A nanobody on the helical face of an HPr protein

The surface covered by this nanobody was built mostly from helices, where nonpolar side chains lay among charged and polar ones. It belonged to an HPr family phosphocarrier protein from Eubacteriales. All structures and outcomes here were computed rather than measured, so the effects on binding, however believable, remain predictions.

Target sequence: MKEYTYQVKNELGMHARPAGMFVKLAKQSQSVIEIQKGDKKVNVSRLLAVMGMGIRQGDTITLTVDGPDEEQVFPEVQKVCDEIL

Starting nanobody: QVQLVETGGGLVQTGGSLRLSCKASGRTSFILTYGWFRQAPGKERDFVAKIGVLGTSTTYADSVKGRFTISRDNASNMVYLLMNNLKPEDTAVYYCAAESLLYDSDSGENEFHYWGQGTQVTVSS

A model of the two together, with the target as the first chain:
């Protein structure tokens, strides 16, 4: 399992574009990708649930990747955070 | 904007082998999927193979399974198609294609957004 804690920079927060990018990445992955804010944890494959988390600029979130291809998936998850969020 | 350039096409005899290469340039950081397609004279463009960002999620057309291998090198932004046991029916223009996560499409449903100009493969009897 890999874990990445990130403070959201994007003024729009977790809007449809970054959420959709995580969904597409999860579809190609054999790992479970989850996002956590506070006590709420959601599988990123669930687009509406992710968008419903209320993630805004300045929020701290944690992404986890757990599975057989986590070593390959994790850098791609980090890139979405770093370059889009 | 992503640009794709295919190389490695040519003339080869039945049963021979050929390796196609495709170099991606431009905004390549978020290329999710590369694909190879082909178009024979008088026919529609057909799917050949695709490979996901992780390099392990590959899909092949039934007509090429076991003979063709797609691979990608993300560090060099290259994608390859190794074609073994070539047959005359493999004769076509081969196109490299890419899906980028950064592509903002209002239509939303096309898997591949960027296309190369193609390279000719001719398999003689």
């Amino acid at each position: 399992m890999k874990e990445y804690t990130y403070q959201v920079k994007n003024e729009l927060g977790m809007h449809a574009r970054p959420a959709g990018m995580f969904v597409k990445l999860a579809k190609q992955s054999q790992s479970v990708i989850e996002i956590q804010k506070g006590d709420k944890k959601v599988n990123v494959s669930r687009l509406l649930a992710v968008m419903g988390m209320g993630i805004r600029q300045g929020d701290t979130i944690t992404l986890t990747v757990d599975g057989p291809d986590e070593e390959q998936v994790f850098p791609e998850v980090q890139k979405v955070c770093d370059e889009i969020l | 904007q992503v640009q794709l350039v295919e190389t490695g096409g040519g003339l080869v005899q039945t049963g021979g082998s050929l390796r196609l290469s495709c170099k991606a340039s431009g905004r390549t950081s978020f290329i999710l999927t590369y694909g190879w397609f082909r178009q024979a004279p008088g026919k529609e463009r057909d799917f050949v193979a695709k490979i996901g960002v992780l390099g392990t999620s590959t899909t092949y057309a039934d007509s090429v399974k076991g003979r063709f291998t797609i691979s990608r090198d993300n560090a060099s932004n290259m994608v390859y198609l190794l074609m073994n046991n070539l047959k005359p029916e493999d004769t076509a223009v081969y196109y490299c294609a890419a899906e980028s996560l950064l592509y903002d499409s209002d239509s939303g449903e096309n898997e591949f957004h960027y296309w190369g100009q193609g390279t000719q493969v001719t398999v003689s009897s």

Residues are numbered sequentially along each chain, without an antibody numbering scheme. At the start, all three binding loops reached the target. In CDR1, the binder's Phe30 lay on a largely nonpolar patch, while Leu32 and Thr33 met the target's Gln28. CDR2 brought Val53 and Leu54 against the target's Gln72, Val73 and Glu76. In CDR3, Glu99 and Asp104 formed salt bridges with the target's Lys24 and Arg17, respectively. Each step made one change to the binder and was compared with the baseline, the best design up to that point.

The first step was Leu54Phe in CDR2, where the leucine had rested on the target's Gln72 and Val73. The modelled interface improved greatly, and this design became the baseline. Phenylalanine kept those partners and also reached the target's Gln28, Ser29 and Glu76. Its broad ring probably filled space between the helices that leucine had left open. The gain came even though the binder's Asp104 lost its packing and salt bridge with Arg17.

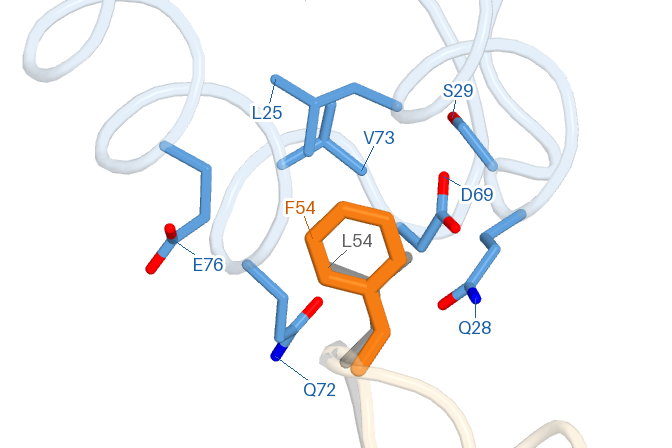
Leu54Phe near the target's Gln28, Gln72, Val73 and Glu76, with the old side chain in gray, the new one in orange and target residues in blue. Each close-up shows one of several predicted models, with close polar atoms joined by dashes; some don't hold up in repeat predictions, and the text doesn't count them.

Step two, Thr33Gln, replaced a CDR1 threonine that had hydrogen-bonded to the target's Gln28. It came out behind in the prediction and was dropped. The glutamine only grazed Gln28, the binder's Val53 lost its backbone hydrogen bond to that residue, and Phe30 slipped off the target's Met21. Glutamine can form hydrogen bonds too, but its polar end may have reached too far for so close a partner.

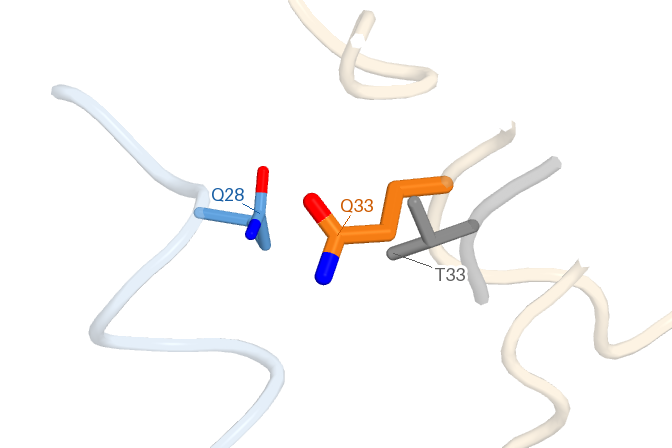
Thr33Gln beside the target's Gln28.

Next came Leu32Trp, at a CDR1 position that had packed against the target's Lys24 and Gln28. This change was predicted to diminish binding sharply, and leucine stayed. The variant could not be placed on the target with confidence, so there were no dependable contacts to read. One possibility is that the bulky double ring did not fit against the helix.

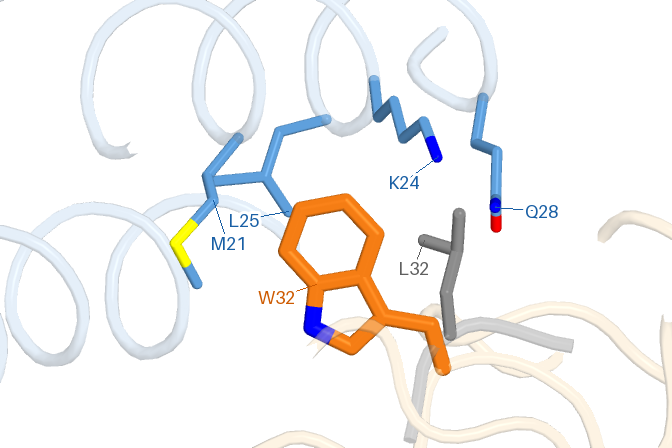
Leu32Trp with the target's Met21, Lys24, Leu25 and Gln28.

In step four, Leu102Trp enlarged a CDR3 residue that had only brushed the target's Arg17, Met21 and Ile84. The modelled interface deteriorated, leaving the baseline as it was. Yet the tryptophan packed on Arg17 and Ile84 and made a backbone hydrogen bond to Arg17, and the binder's Val53 picked up contact with Glu76. These contacts did not explain the result, a reminder that touching more of a target need not make a better design.

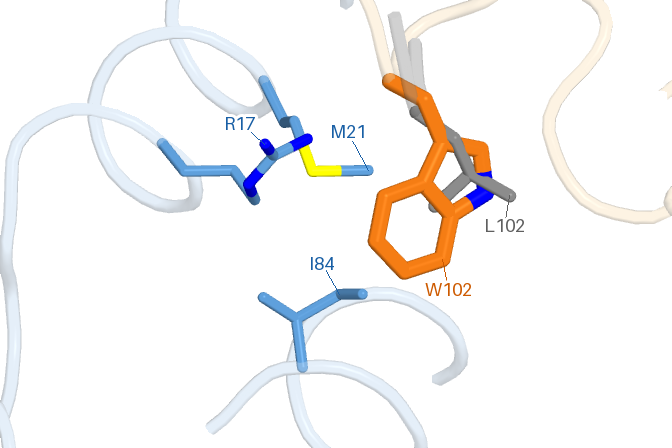
Leu102Trp near the target's Arg17, Met21 and Ile84.

The neighbouring change, Leu101Ile, altered a side chain that had sat on the target's Met21, Lys24 and Leu25. The variant finished behind in the prediction and was set aside. Isoleucine touched the same residues, so the contacts offered no clear cause. It matches leucine in size but branches closer to the backbone, which may have made the fit less comfortable.

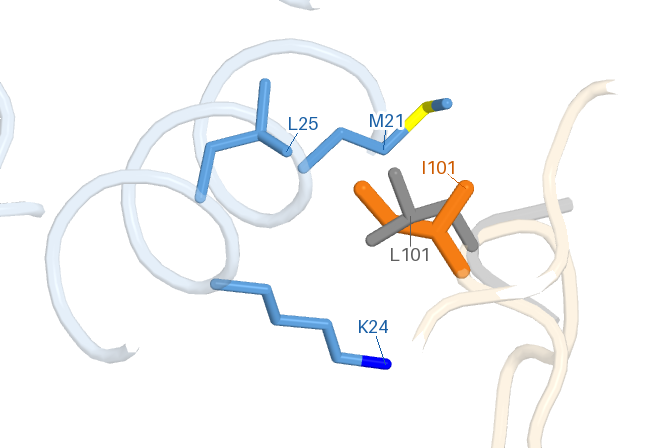
Leu101Ile against the target's Met21, Lys24 and Leu25.

Step six made the same swap in CDR1 with Leu32Ile, where leucine lay on the target's Lys24 and Gln28. Binding was predicted to diminish, and the change was not kept. Isoleucine still packed on Lys24, but its packing on Gln28 gave way to a backbone hydrogen bond. Shape seemed to matter here even when size and nonpolar character were unchanged.

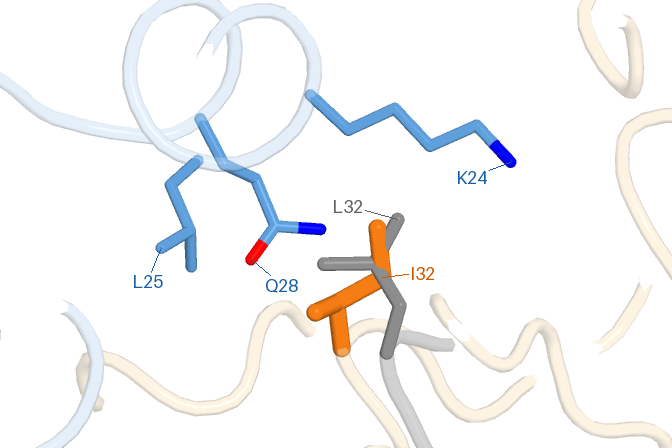
Leu32Ile with the target's Lys24, Leu25 and Gln28.

Leu32Phe then put an aromatic ring in place of that same leucine against the target's Lys24 and Gln28. The modelled interface deteriorated, so the baseline held. Phenylalanine retained both partners and added Leu25, but the binder's adjacent Thr33 lost its hydrogen bond to Gln28. Making room for the ring may have nudged the loop out of its preferred position.

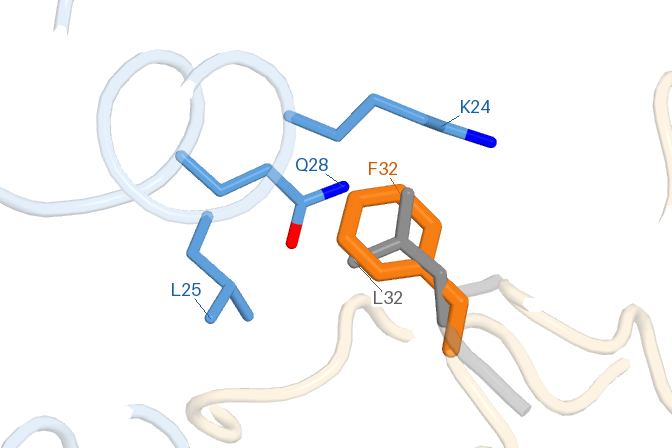
Leu32Phe alongside the target's Lys24, Leu25 and Gln28.

Step eight was Phe54His, at the CDR2 ring that spanned the target's Gln28, Ser29, Gln72, Val73 and Glu76. It came out far behind in the prediction, and phenylalanine remained. No reliable bound arrangement emerged. Histidine is also flat and aromatic, but it is smaller and much more polar, so the site probably called for a nonpolar surface as well as a ring.

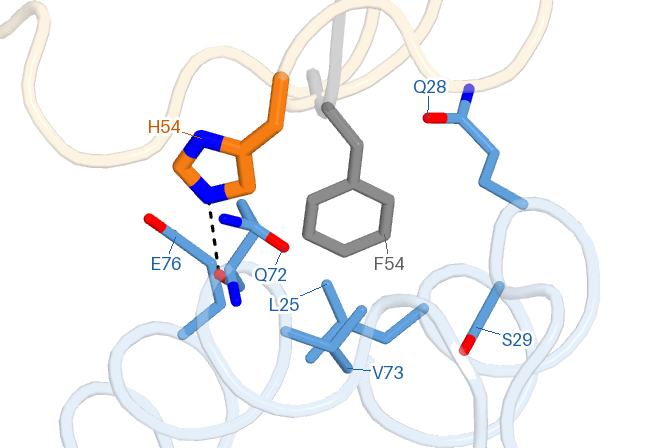
Phe54His among the target's Leu25, Gln28, Ser29, Gln72, Val73 and Glu76.

Val53Arg changed the preceding CDR2 residue, whose steady link to the target had been a backbone hydrogen bond with Gln28. This was predicted to boost binding, and it joined Phe54 in a new baseline. Arginine preserved the hydrogen bond, packed against Glu76 and formed a salt bridge with it. Its positive charge also came near the target's Lys79, but pairing with the glutamate apparently outweighed that repulsion.

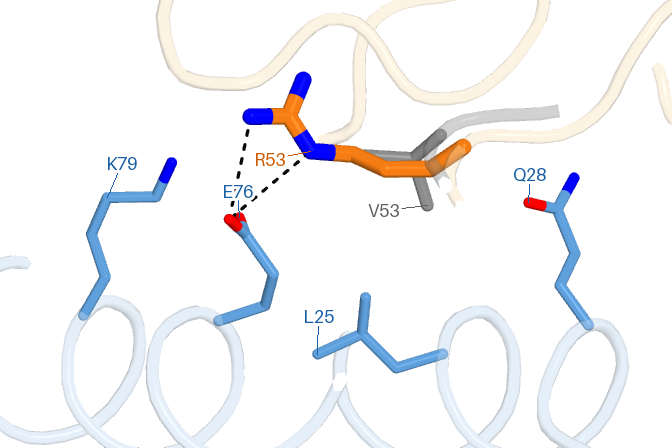
Val53Arg with the target's Leu25, Gln28, Glu76 and Lys79.

In step ten, Gly52Asn added a side chain at a CDR2 position that had made only glancing contact with the target's Gln28. The modelled interface deteriorated badly, and the change was discarded. Asparagine hydrogen-bonded to the backbone of Gln28, but elsewhere Arg53 stopped packing on the target's Glu76, Phe54 lost a contact it had in this baseline with Leu25, and Glu99 lost its salt bridge to Lys24. The added atoms probably disturbed how the nanobody sat.

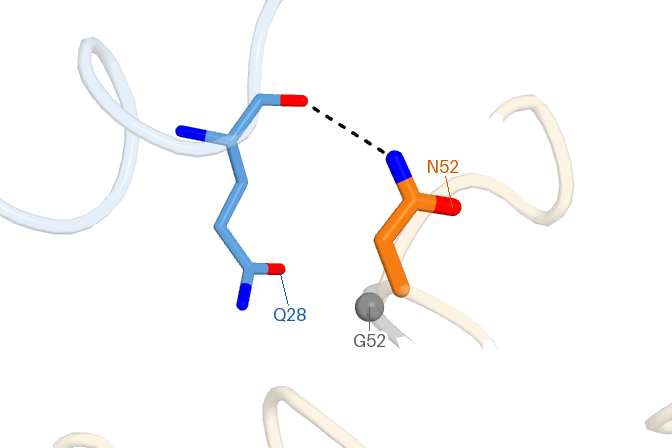
Gly52Asn next to the target's Gln28.

Step eleven returned to Leu32Phe, now with Arg53 present and the leucine still resting on the target's Lys24 and Gln28. This time the design fell far behind in the prediction, and leucine was again retained. The ring packed on Lys24, Leu25 and Gln28 as before, with no loss evident elsewhere. The contacts did not account for so large a drop, and the earlier loss of Thr33's hydrogen bond could not be the whole explanation.

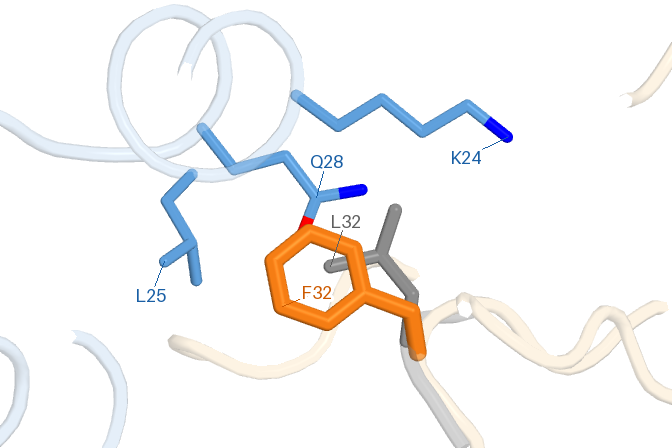
Leu32Phe in the Arg53 design, near the target's Lys24, Leu25 and Gln28.

Phe30Trp enlarged the CDR1 ring that, in this baseline, lay on the target's Met21, Lys79, Glu83 and Ile84. The modelled interface improved, and Trp30 was carried forward with Arg53 and Phe54. Tryptophan held those contacts and also reached Val80, which phenylalanine had touched in the starting design. The wider ring likely covered the patch more fully, including the carbon stems of the lysine and glutamate.

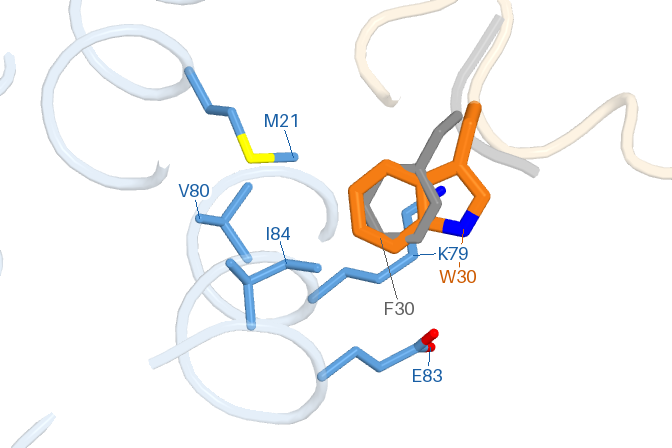
Phe30Trp against the target's Met21, Lys79, Val80, Glu83 and Ile84.

Step thirteen tried Thr33Gln on this newer baseline, where threonine still hydrogen-bonded to the target's Gln28. The change was predicted to diminish binding and was left out. Glutamine now packed on Gln28, but it did not reproduce the hydrogen bond. That loss was common to both attempts, suggesting that the short threonine held its hydroxyl at a useful distance.

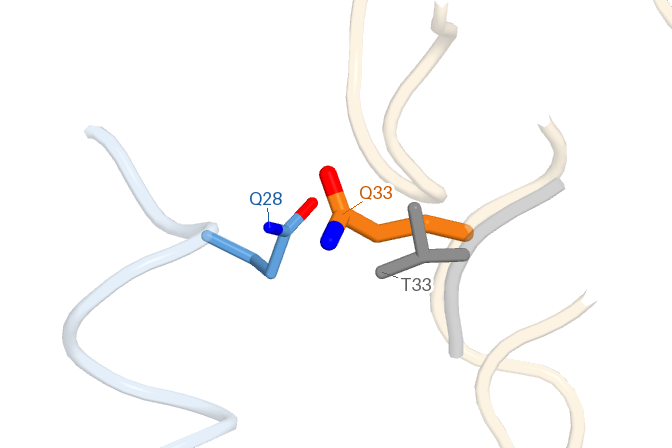
Thr33Gln in the Trp30 design, beside the target's Gln28.

Ser29Val followed, at a binder residue in CDR1 that had made a backbone hydrogen bond with the target's Lys79. The prediction put it far behind, so serine stayed. The variant had no trustworthy placement on the target, leaving the cause uncertain. A backbone bond can in principle survive a substitution, but the branched, nonpolar valine may have altered the loop shape that presented both this bond and Trp30.

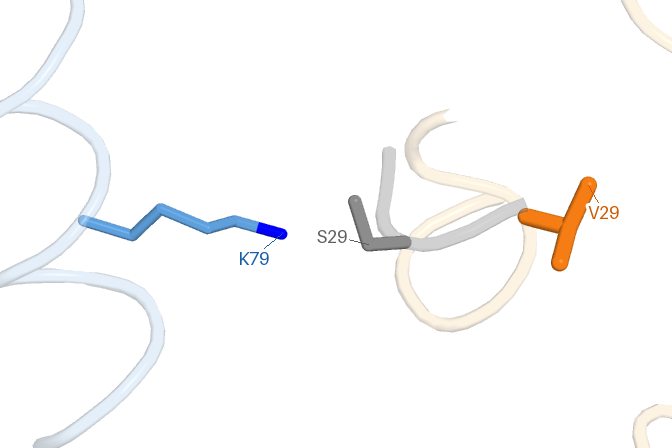
Ser29Val near the target's Lys79, with the variant laid onto the earlier design's pose.

In step fifteen, Asp104Glu lengthened an acidic CDR3 residue that no longer had a stable contact with the target. Predicted binding was essentially unchanged, and the baseline kept its aspartate. Glutamate just skimmed the target's Arg17. The extra reach evidently was not enough to restore the salt bridge of the starting design.

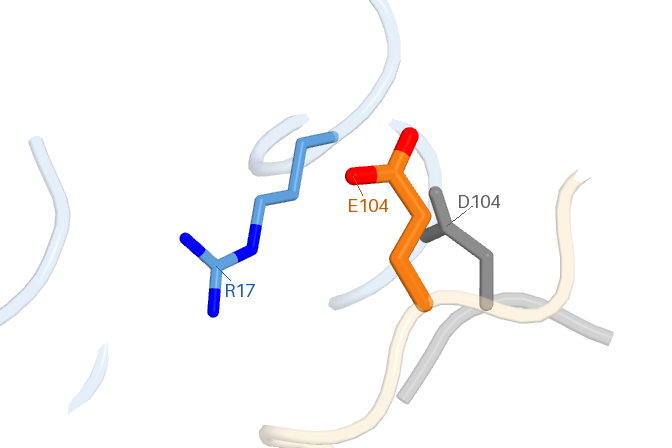
Asp104Glu near the target's Arg17.

Ser105Thr altered the next CDR3 residue, which also lacked a lasting contact with the target. The variant came out about level in the prediction and was not adopted. Threonine found no steady partner either, so its added methyl group probably had little to act on.

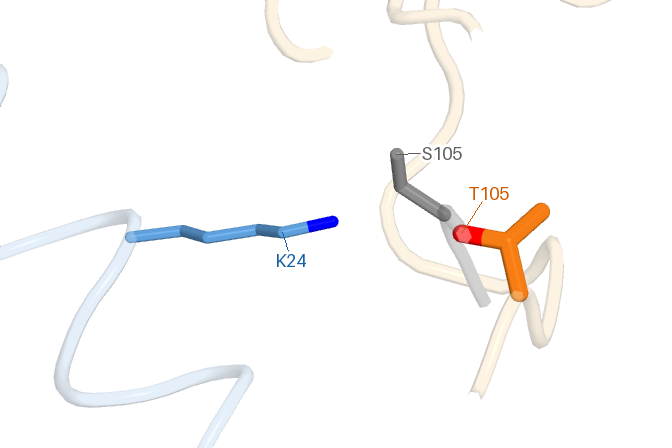
Ser105Thr with the target's Lys24.

Step seventeen, Gly52Ile, placed a nonpolar side chain where the CDR2 glycine had lightly touched the target's Gln28. It was predicted to diminish binding severely, and glycine was kept. Isoleucine packed on Gln28, but the binder's Arg53 lost its backbone hydrogen bond to that residue and moved away from Lys79. Since polar asparagine had also disrupted its neighbours, the position likely needed the small size or backbone freedom of glycine.

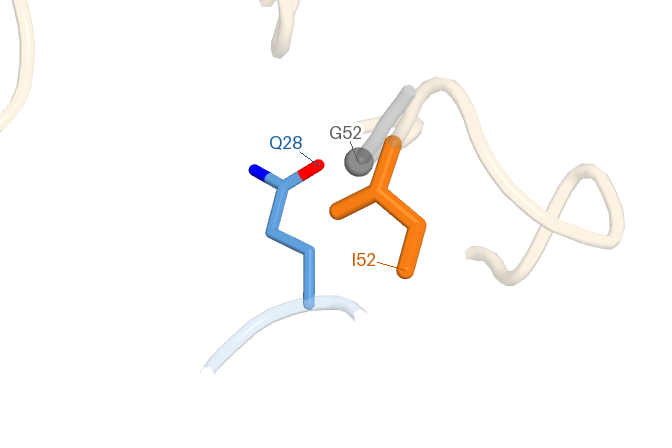
Gly52Ile next to the target's Gln28.

Phe54Ile removed the ring that by now contacted the target's Leu25, Gln28, Ser29, Gln72, Val73 and Glu76. The modelled interface deteriorated, and the baseline stood. Isoleucine packed on Gln28, Val73 and Glu76 and made a backbone hydrogen bond to Gln28, but missed the other partners. The binder's Ser29 also lost its bond to the target's Lys79, and Arg53 shifted away from that lysine. Like leucine, isoleucine seemed too small to fill the site.

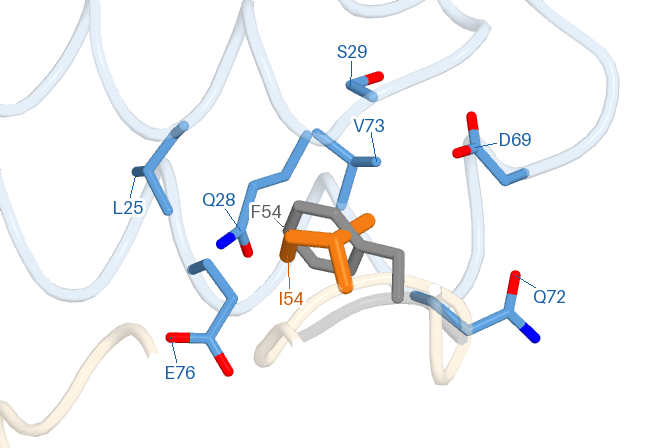
Phe54Ile among the target's Leu25, Gln28, Ser29, Gln72, Val73 and Glu76.

Step nineteen, Gly108Asp, introduced a charge at a CDR3 position with no consistent target contact. The modelled interface held roughly steady, and the change was not taken up. Aspartate likewise stayed clear of the target, which probably explained its lack of effect.

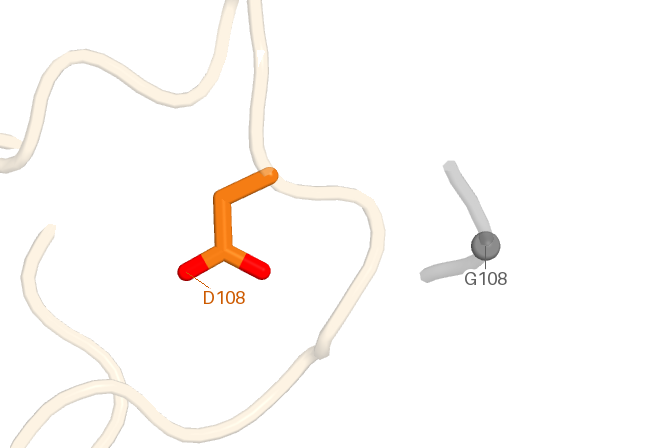
Gly108Asp, with the old binder laid onto the new pose and no target residue close enough to draw.

The best design overall was the one from step twelve, combining Phe30Trp, Val53Arg and Leu54Phe. It came out far ahead of the starting nanobody in the prediction, although confidence in its modelled interface was only moderate.

Final nanobody: QVQLVETGGGLVQTGGSLRLSCKASGRTSWILTYGWFRQAPGKERDFVAKIGRFGTSTTYADSVKGRFTISRDNASNMVYLLMNNLKPEDTAVYYCAAESLLYDSDSGENEFHYWGQGTQVTVSS

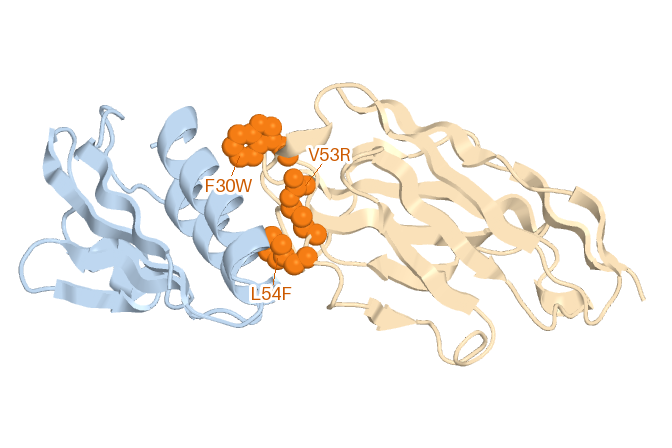
The whole final complex, with the target in pale blue, the binder in pale orange and the side chains that differ from the start as orange spheres.

For this target, the predictions favored large aromatic side chains at two binder positions: tryptophan at 30, over the target's Met21, Val80 and Ile84, and phenylalanine at 54, between its Gln28 and Val73. They also favored arginine at 53, facing the target's Glu76. Around these, they preferred leucine at 32 and 101 against the helix bearing Lys24, threonine at 33 for its hydrogen bond to Gln28, serine at 29 and glycine at 52. The binder's Glu99 and Glu109 paired with the target's Lys24 and Lys27 in the final model, though neither was varied, and Leu102 made a backbone hydrogen bond to Arg17.

The predictions argued against adding a side chain at binder position 52, aromatic bulk at 32 or 102, isoleucine in place of the well-fitted leucines, glutamine at 33, valine at 29, and a smaller or more polar residue at 54. The changes tried at 104, 105 and 108 made little difference. Added size was favored where the target appeared to have room for it and the surrounding hydrogen bonds to Gln28 stayed intact.